Q: What chemical problem does this site on the Gp37 protein pose for a nanobody?

A: It mixes exposed aromatic rings with acidic and basic side chains, across strands and a loop. A binder has to cover the greasy patches while giving nearby polar groups suitable partners. All structures and binding outcomes here are computed predictions, and none is measured.

Q: These are the sequences, each numbered sequentially rather than by an antibody scheme.

Target: MAYDVIDAVIDRVRTQCPIFATVDEAWFAAPIDDLGAETPAALIYLAEDGVAGEAETLRPVQAVTLTYGLWILCPHAQFRQARSEVRAALFGHAIDEIHNPLEYRGGQTTDIRGEFIWWREFWTTDTWLHDGPV

Starting nanobody: QVQLQESGGGLVQAGGSLRLSCAVSGSLSSISQVGWYRQAPGKQREFVASIFSSGITKYRDSVKGRFTISRDNAKNTVYLQMNSLKPEDTAVYYCNADRVSGGRDFTYGIYWGQGTQVTVSS

A model of the two together, with the target as the first chain:
């Protein structure tokens, strides 16, 4: 069972957020001048795969939190709409039965370049790591 | 705050090699990824390579096979080994760190170094 659901998160945004011309996996950690993609864009990456608590000593089960970074790159005039569509698509949405509903963890503008805004926000889901080494 | 210090730039003939270093203040284990970016005069800043805390690496297609990103957690340093250098690799190279902590007090930030010049002559 693959517990990283980045492809599903990308697909959810792609199908539920029509404002974006581009929805794909990000390859960068910071604003770049030459994106090479049509905007508005949503670019998503797995930012952290962290333990949500200590592994239980009685069972081979460990809770993990997946943190997805989501870049919104768009003209300033479309920014409010873009954020609204992402929130509608993700807030409280469960990718599947073994992933908790996605939770918003905050965001901020990281850069403004001409008429374009580089916004980054974070979404988390908890799941369980099991059937691994004992 | 995270501080980044690049070193290892310089002038090299085409076909030569350089190794860039990015010294990170604090522990690399608290950094979700470190990346190298470059900007030539009059051009846009572009992605070169990144390394995630998981060890996964990503590369711009034009440098794949020639450049290798790596890290040394004991020295809190990320390296970019640049082999088979070409004149088009001439640029200021910047390192960048993305800190994301999903703990109880969720925190995040993006930090840039000052850059180091790489010049590749024919």
């Amino acid at each position: 069972m693959a517990y990283d659901v980045i492809d599903a998160v990308i697909d959810r945004v792609r199908t539920q957020c029509p404002i974006f011309a581009t929805v794909d996996e990000a390859w960068f950690a910071a604003p770049i001048d030459d994106l090479g993609a049509e905007t508005p864009a949503a670019l998503i990456y797995l930012a952290e795969d962290g333990v949500a608590g200590e592994a239980e000593t009685l069972r081979p089960v460990q809770a993990v939190t997946l943190t997805y970074g989501l870049w919104i790159l768009c003209p300033h005039a479309q920014f409010r709409q873009a954020r609204s569509e992402v929130r509608a698509a993700l807030f409280g949405h469960a990718i599947d039965e073994i992933h908790n509903p996605l939770e918003y963890r905050g965001g901020q503008t990281t850069d403004i370049r001409g008429e374009f805004i580089w916004w980054r926000e974070f979404w988390t889901t908890d799941t369980w790591l099991h059937d691994g080494p004992v | 705050q995270v501080q980044l210090q690049e070193s290892g730039g310089g002038l090299v003939q085409a076909g030569g090699s350089l190794r860039l270093s990015c010294a990170v203040s604090g522990s690399l284990s608290s950094i979700s990824q470190v990346g190298w970016y470059r900007q030539a005069p009059g051009k846009q800043r572009e992605f070169v390579a990144s390394i995630f805390s998981s060890g996964i690496t990503k590369y711009r297609d034009s440098v794949k096979g020639r450049f290798t990103i790596s890290r040394d957690n004991a020295k809190n340093t990320v390296y970019l080994q640049m082999n088979s250098l070409k004149p088009e690799d001439t640029a200021v190279y910047y390192c960048n760190a993305d800190r994301v902590s999903g703990g109880r007090d969720f925190t995040y930030g993006i930090y840039w170094g000052q850059g180091t010049q790489v010049t590749v002559s024919s």

Do F106Y and I110F, in the nanobody's CDR3, do anything to binding at all?

A: Yes, they are predicted to weaken it greatly. F106 rests against target T67, R105 and F122, and I110 against target A30, W71 and R120. The variant has no reliable pose, so its contacts are unknown. The added hydroxyl or larger ring may fit poorly.

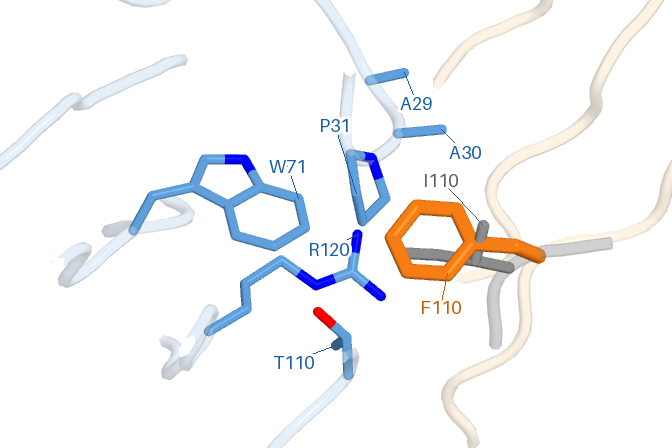
I110F near target A30, W71 and R120, with the old side chain gray, the new one orange and target residues blue. Throughout, dashed lines are the polar contacts of just the one model drawn; the text follows the consensus of the predictions, so the two can differ.

Q: Should I expect S50L, G102K and F106E to boost binding?

A: No, expect a steep decline. S50 in CDR2 grazes target W27, and the backbone of G102 in CDR3 hydrogen-bonds to target E48. No convincing pose emerges. Glutamate at 106 might pair with target R105, but it gives up the ring covering target F122.

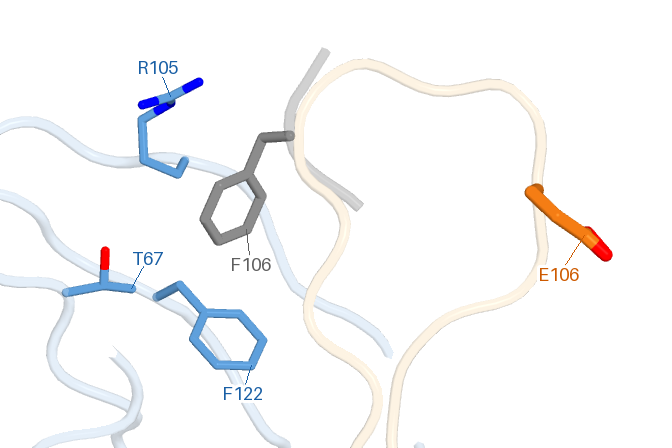
F106E, laid onto the earlier pose, near target T67, R105 and F122.

Q: Is the CDR3 trio N96G, V100T and F106L expected to be affinity-enhancing or affinity-reducing?

A: Strongly reducing, by prediction, with no trustworthy pose. N96 only brushes target A29 and A30, while V100 sits against target A47 and F122. Making 100 polar and 106 smaller could loosen the cover over target F122.

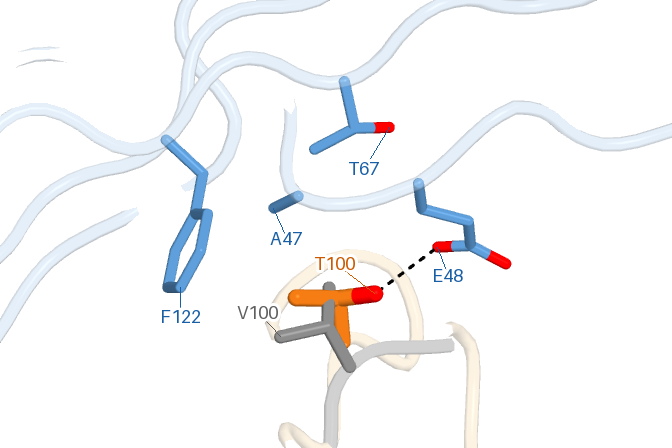
V100T near target A47, E48, T67 and F122.

Q: Would swapping the current lead for the Q33W, K58V, D98S variant improve our hit?

A: No, a major setback is predicted, and the pose is uncertain. Q33 in CDR1 touches target A29. K58 in CDR2 forms a salt bridge with target E25, while D98 in CDR3 forms one with target R120 and hydrogen-bonds to target Y45. Neither valine nor serine can keep those charge pairs.

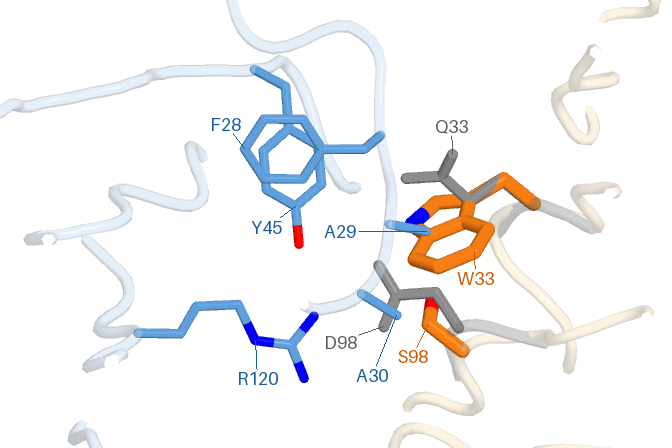
Q33W and D98S, laid onto the earlier pose, near target A29, Y45 and R120.

Q: Are Q33I and S53R tolerated without loss of affinity?

A: Yes, and predicted affinity even rises sharply. I33 keeps the contact with target A29 and adds target Y45, a good match for a branched hydrocarbon. In CDR2, S53 has no steady partner, whereas R53 forms a salt bridge with target E48. Binder S32 gains a hydrogen bond to the target backbone, though framework R45 loses one. Either edit may drive the gain, and both enter the current lead.

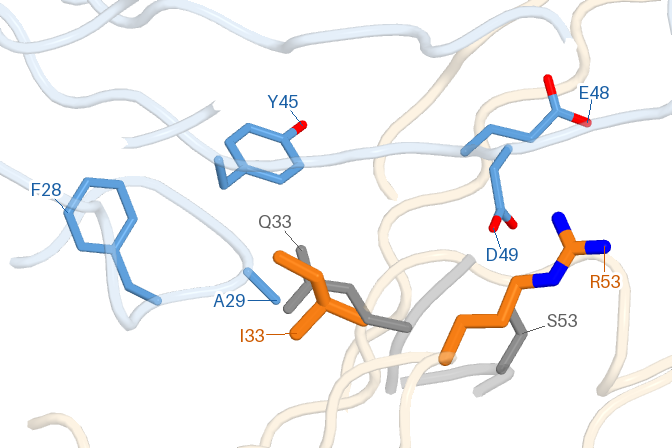
Q33I and S53R near target A29, Y45, E48 and D49.

Q: Do V100H and Y108W, both in CDR3, impair binding?

A: Yes, modelled binding is badly impaired. H100 trades contact with target F122 for a hydrogen bond to target E48, while W108 touches target Q108 and F122 as the tyrosine does. Binder S32 and G102 lose their hydrogen bonds, suggesting that the extra bulk displaces the loops.

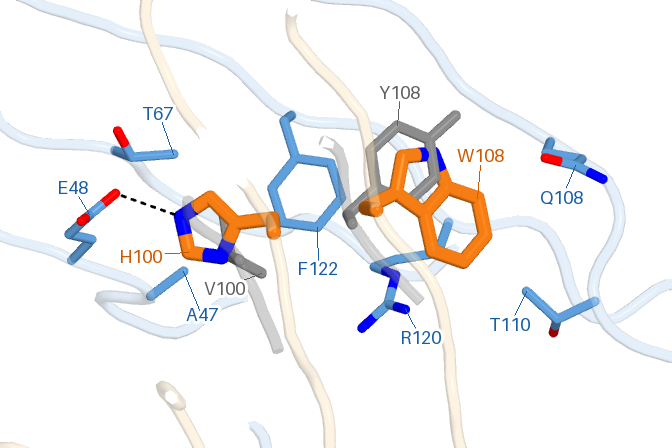
Y108W and V100H near target A47, E48, Q108 and F122.

Q: Does pairing Y108W with F52W do anything to binding?

A: Yes, it weakens predicted binding, though less severely than the previous step. W52 in CDR2 keeps the phenylalanine's contacts with target W27 and Y45. W108 shifts from target Q108 toward G106 and G107, and binder I110 loses target A30. The larger rings may disturb neighbouring packing.

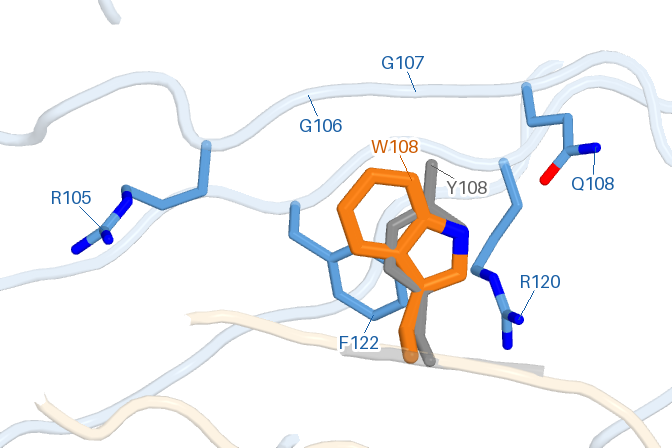
Y108W near target G106, G107, Q108 and F122.

Q: Should I expect N96H and F106W to boost binding?

A: No, expect a large decline. Both enlarge CDR3 side chains, one beside target A29 and A30, the other against target T67, R105 and F122. Crowding is plausible, but there is no dependable pose to confirm it.

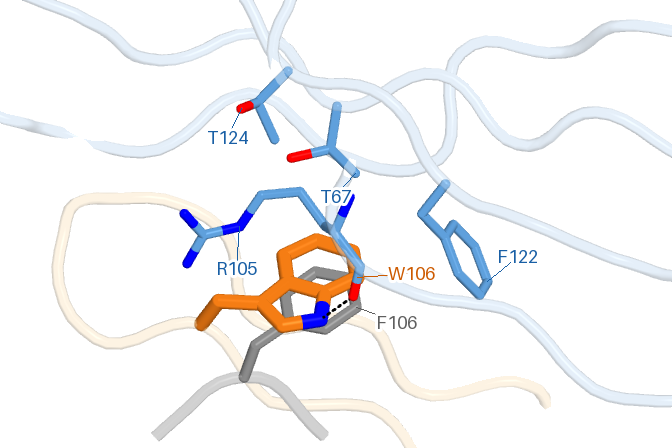
F106W near target T67, R105, F122 and T124.

Q: Are K58N and F106Y expected to enhance or reduce affinity?

A: They are expected to reduce it. N58 touches target W27, just as K58 does in the current lead. Y106 gains a hydrogen bond to target T67 and contact with T124 but leaves F122. The new bond may not repay the lost aromatic packing.

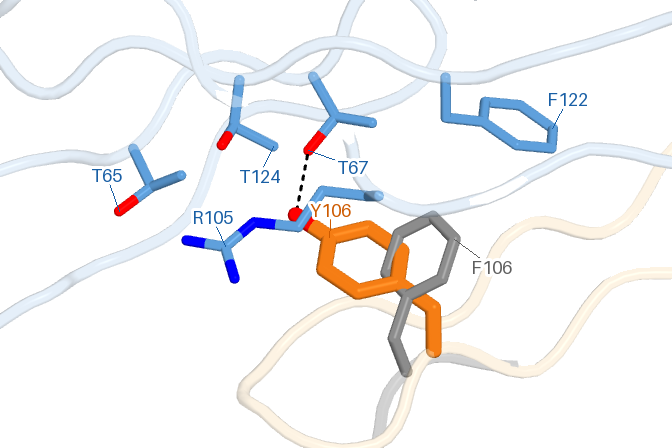
F106Y near target T67, R105, F122 and T124.

Q: Would swapping the current lead for the S32N, F52R variant improve our hit?

A: Yes, an improvement is predicted. R52 gives up packing on target W27 and Y45 for a salt bridge with target E25 and a hydrogen bond to the A26 backbone, which suits this acidic edge. At CDR1 position 32, the hydrogen bond moves from the backbone of target A47 to that of L46. Binder I33 also reaches target W27, although R53 loses its bridge to target E48. Both edits carry forward, with their shares of the gain unresolved.

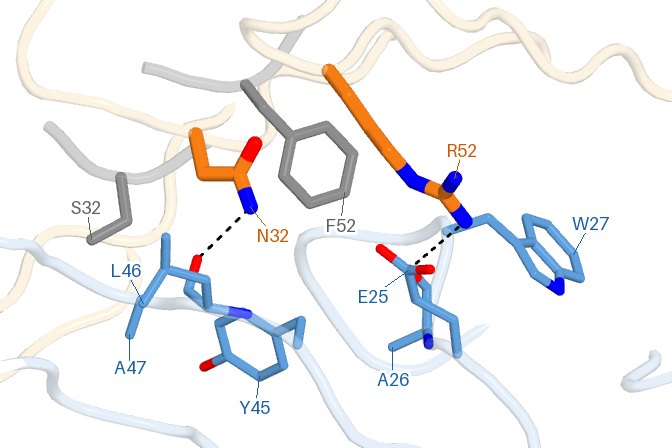
F52R and S32N near target E25, A26, L46 and A47.

Q: Are R52Y, D98N and G103P tolerated without loss of affinity?

A: No, much predicted affinity is lost, and no pose is credible. The first two remove the charges that pair with target E25 and R120. Proline may also constrain CDR3 where G103 skims target R105.

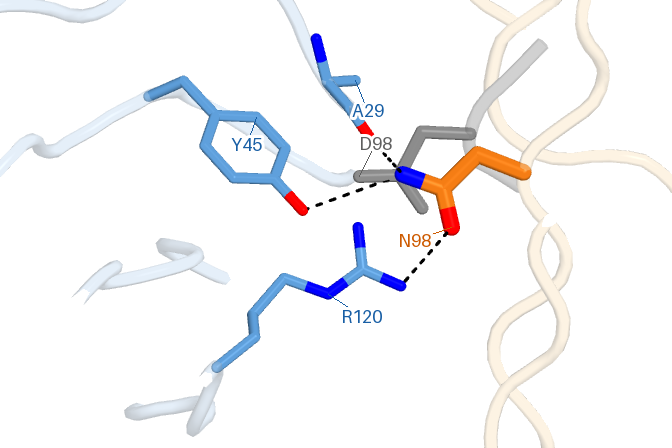
D98N near target A29, Y45 and R120.

Q: Do I33L, D98Y and R99Y impair binding?

A: Yes, severely in the prediction, which leaves the pose unsettled. The tyrosines remove CDR3 salt bridges, from D98 to target R120 and from R99 to target E48. Leucine also reshapes the side chain nestled against target W27, F28, A29 and Y45.

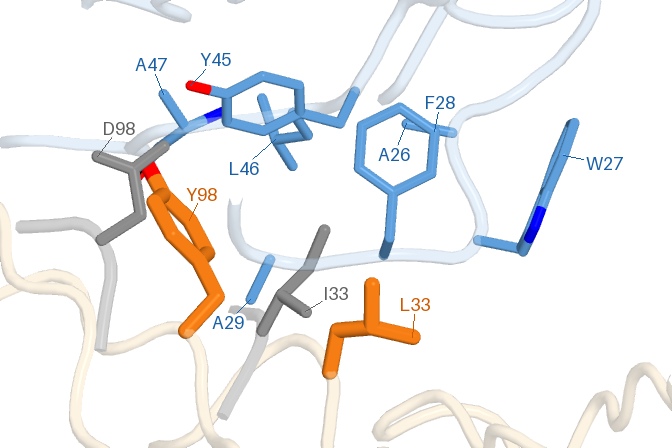
I33L and D98Y near target W27, F28, A29 and Y45.

Q: Do G35I, R53Q and Y108L do anything to binding?

A: Yes, they are computed to weaken it markedly. G35 in CDR1 has no steady target contact, R53 now pairs with target D49, and Y108 lies against target Q108 and F122. Losing a charge and a ring could both matter, but without a reliable pose the cause stays open.

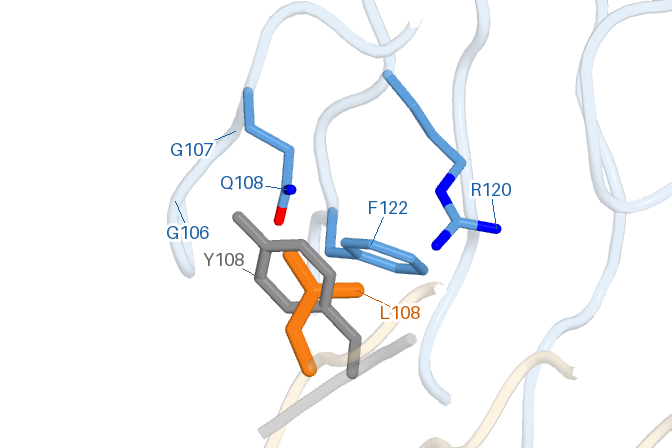
Y108L near target G107, Q108 and F122.

Q: Should I expect I33L, G102L and F106V to boost binding?

A: No, expect a sharp decline. L33 keeps three of isoleucine's partners but loses target Y45. L102 gives up the backbone hydrogen bond to target E48 for glancing contacts. V106 retains target R105 but loses T67 and F122. These side chains are all hydrophobic, so shape seems to matter as much as greasiness.

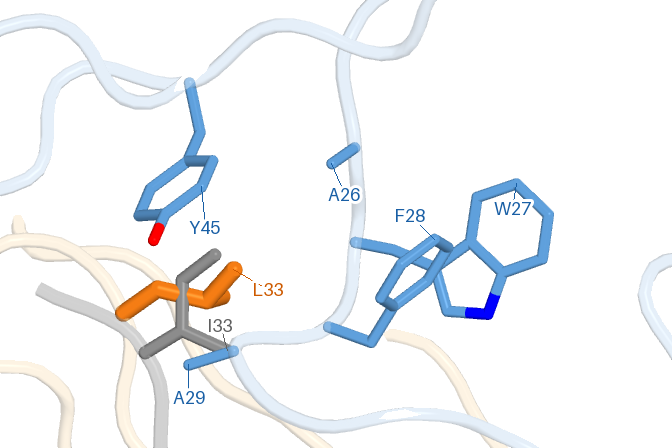
I33L near target W27, F28, A29 and Y45.

Q: Are D98L and I110D expected to enhance or reduce affinity?

A: They are expected to reduce it substantially. L98 still touches target A29 and Y45, but loses the hydrogen bond to Y45 and the salt bridge to R120. D110 takes over that bridge while abandoning target A30 and W71. Relocating the charge apparently cannot replace the original arrangement.

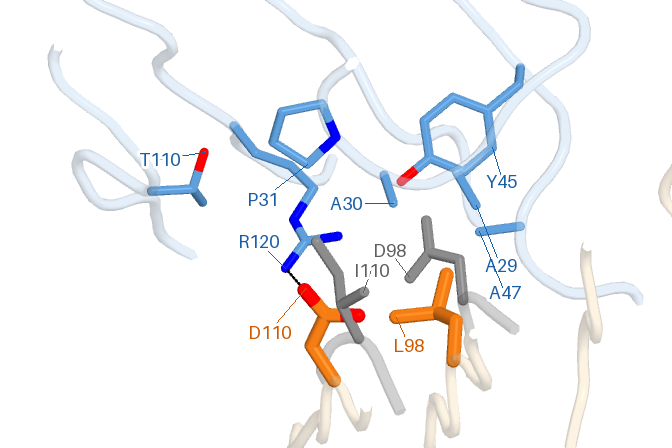
D98L and I110D near target A29, A30, Y45 and R120.

Q: Would swapping the current lead for the K58E, A97T, V100A variant improve our hit?

A: Yes, an improvement is predicted. E58 still touches target W27, and T97 in CDR3 still only grazes target A29. A100 keeps target F122 but releases A47, E48 and T67. Binder N96 now packs against target A29 and D98 adds a backbone hydrogen bond to target Y45, though R99 loses its salt bridge. The smaller residue may let CDR3 settle, but the contacts do not clearly explain the gain. All three edits are kept.

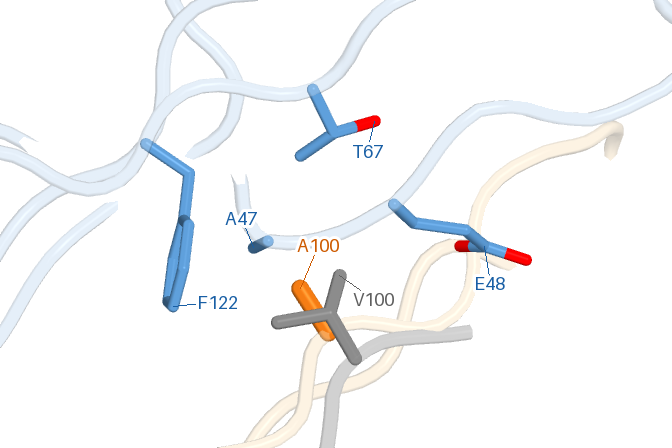
V100A near target A47, E48, T67 and F122.

Q: Which design comes out best overall?

A: That one, carrying S32N, Q33I, F52R, S53R, K58E, A97T and V100A. Its modelled interface is confident, and its predicted binding is far better than the start's.

Final nanobody: QVQLQESGGGLVQAGGSLRLSCAVSGSLSSINIVGWYRQAPGKQREFVASIRRSGITEYRDSVKGRFTISRDNAKNTVYLQMNSLKPEDTAVYYCNTDRASGGRDFTYGIYWGQGTQVTVSS

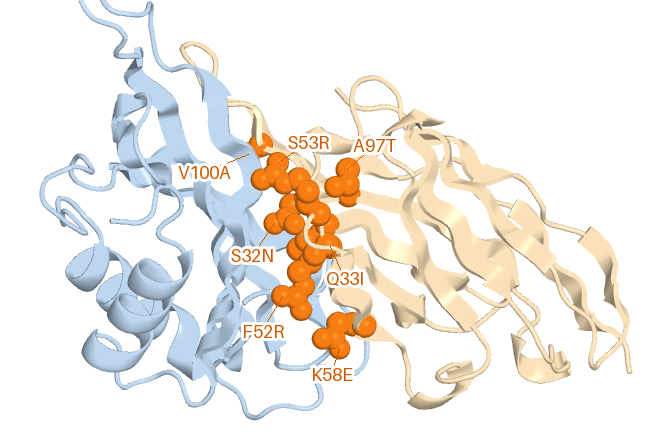
The final complex, with the target pale blue, the binder pale orange and side chains that differ from the start as orange spheres.

Q: What does this target want from a binder?

A: The predictions favor isoleucine at binder position 33 against target W27, F28, A29 and Y45, arginine at 52 facing target E25, and aspartate at 98 linking target Y45 and R120. Binder F106 and Y108 supply rings over target F122, with a small residue such as A100 beside them. I110 covers target A30, while N32 and G102 provide hydrogen bonds.

They disfavor removing the charge at 98, replacing the rings at 106 or 108, and adding bulk at 100 or 102. Every step combines edits, so these preferences are inferred from patterns across variants.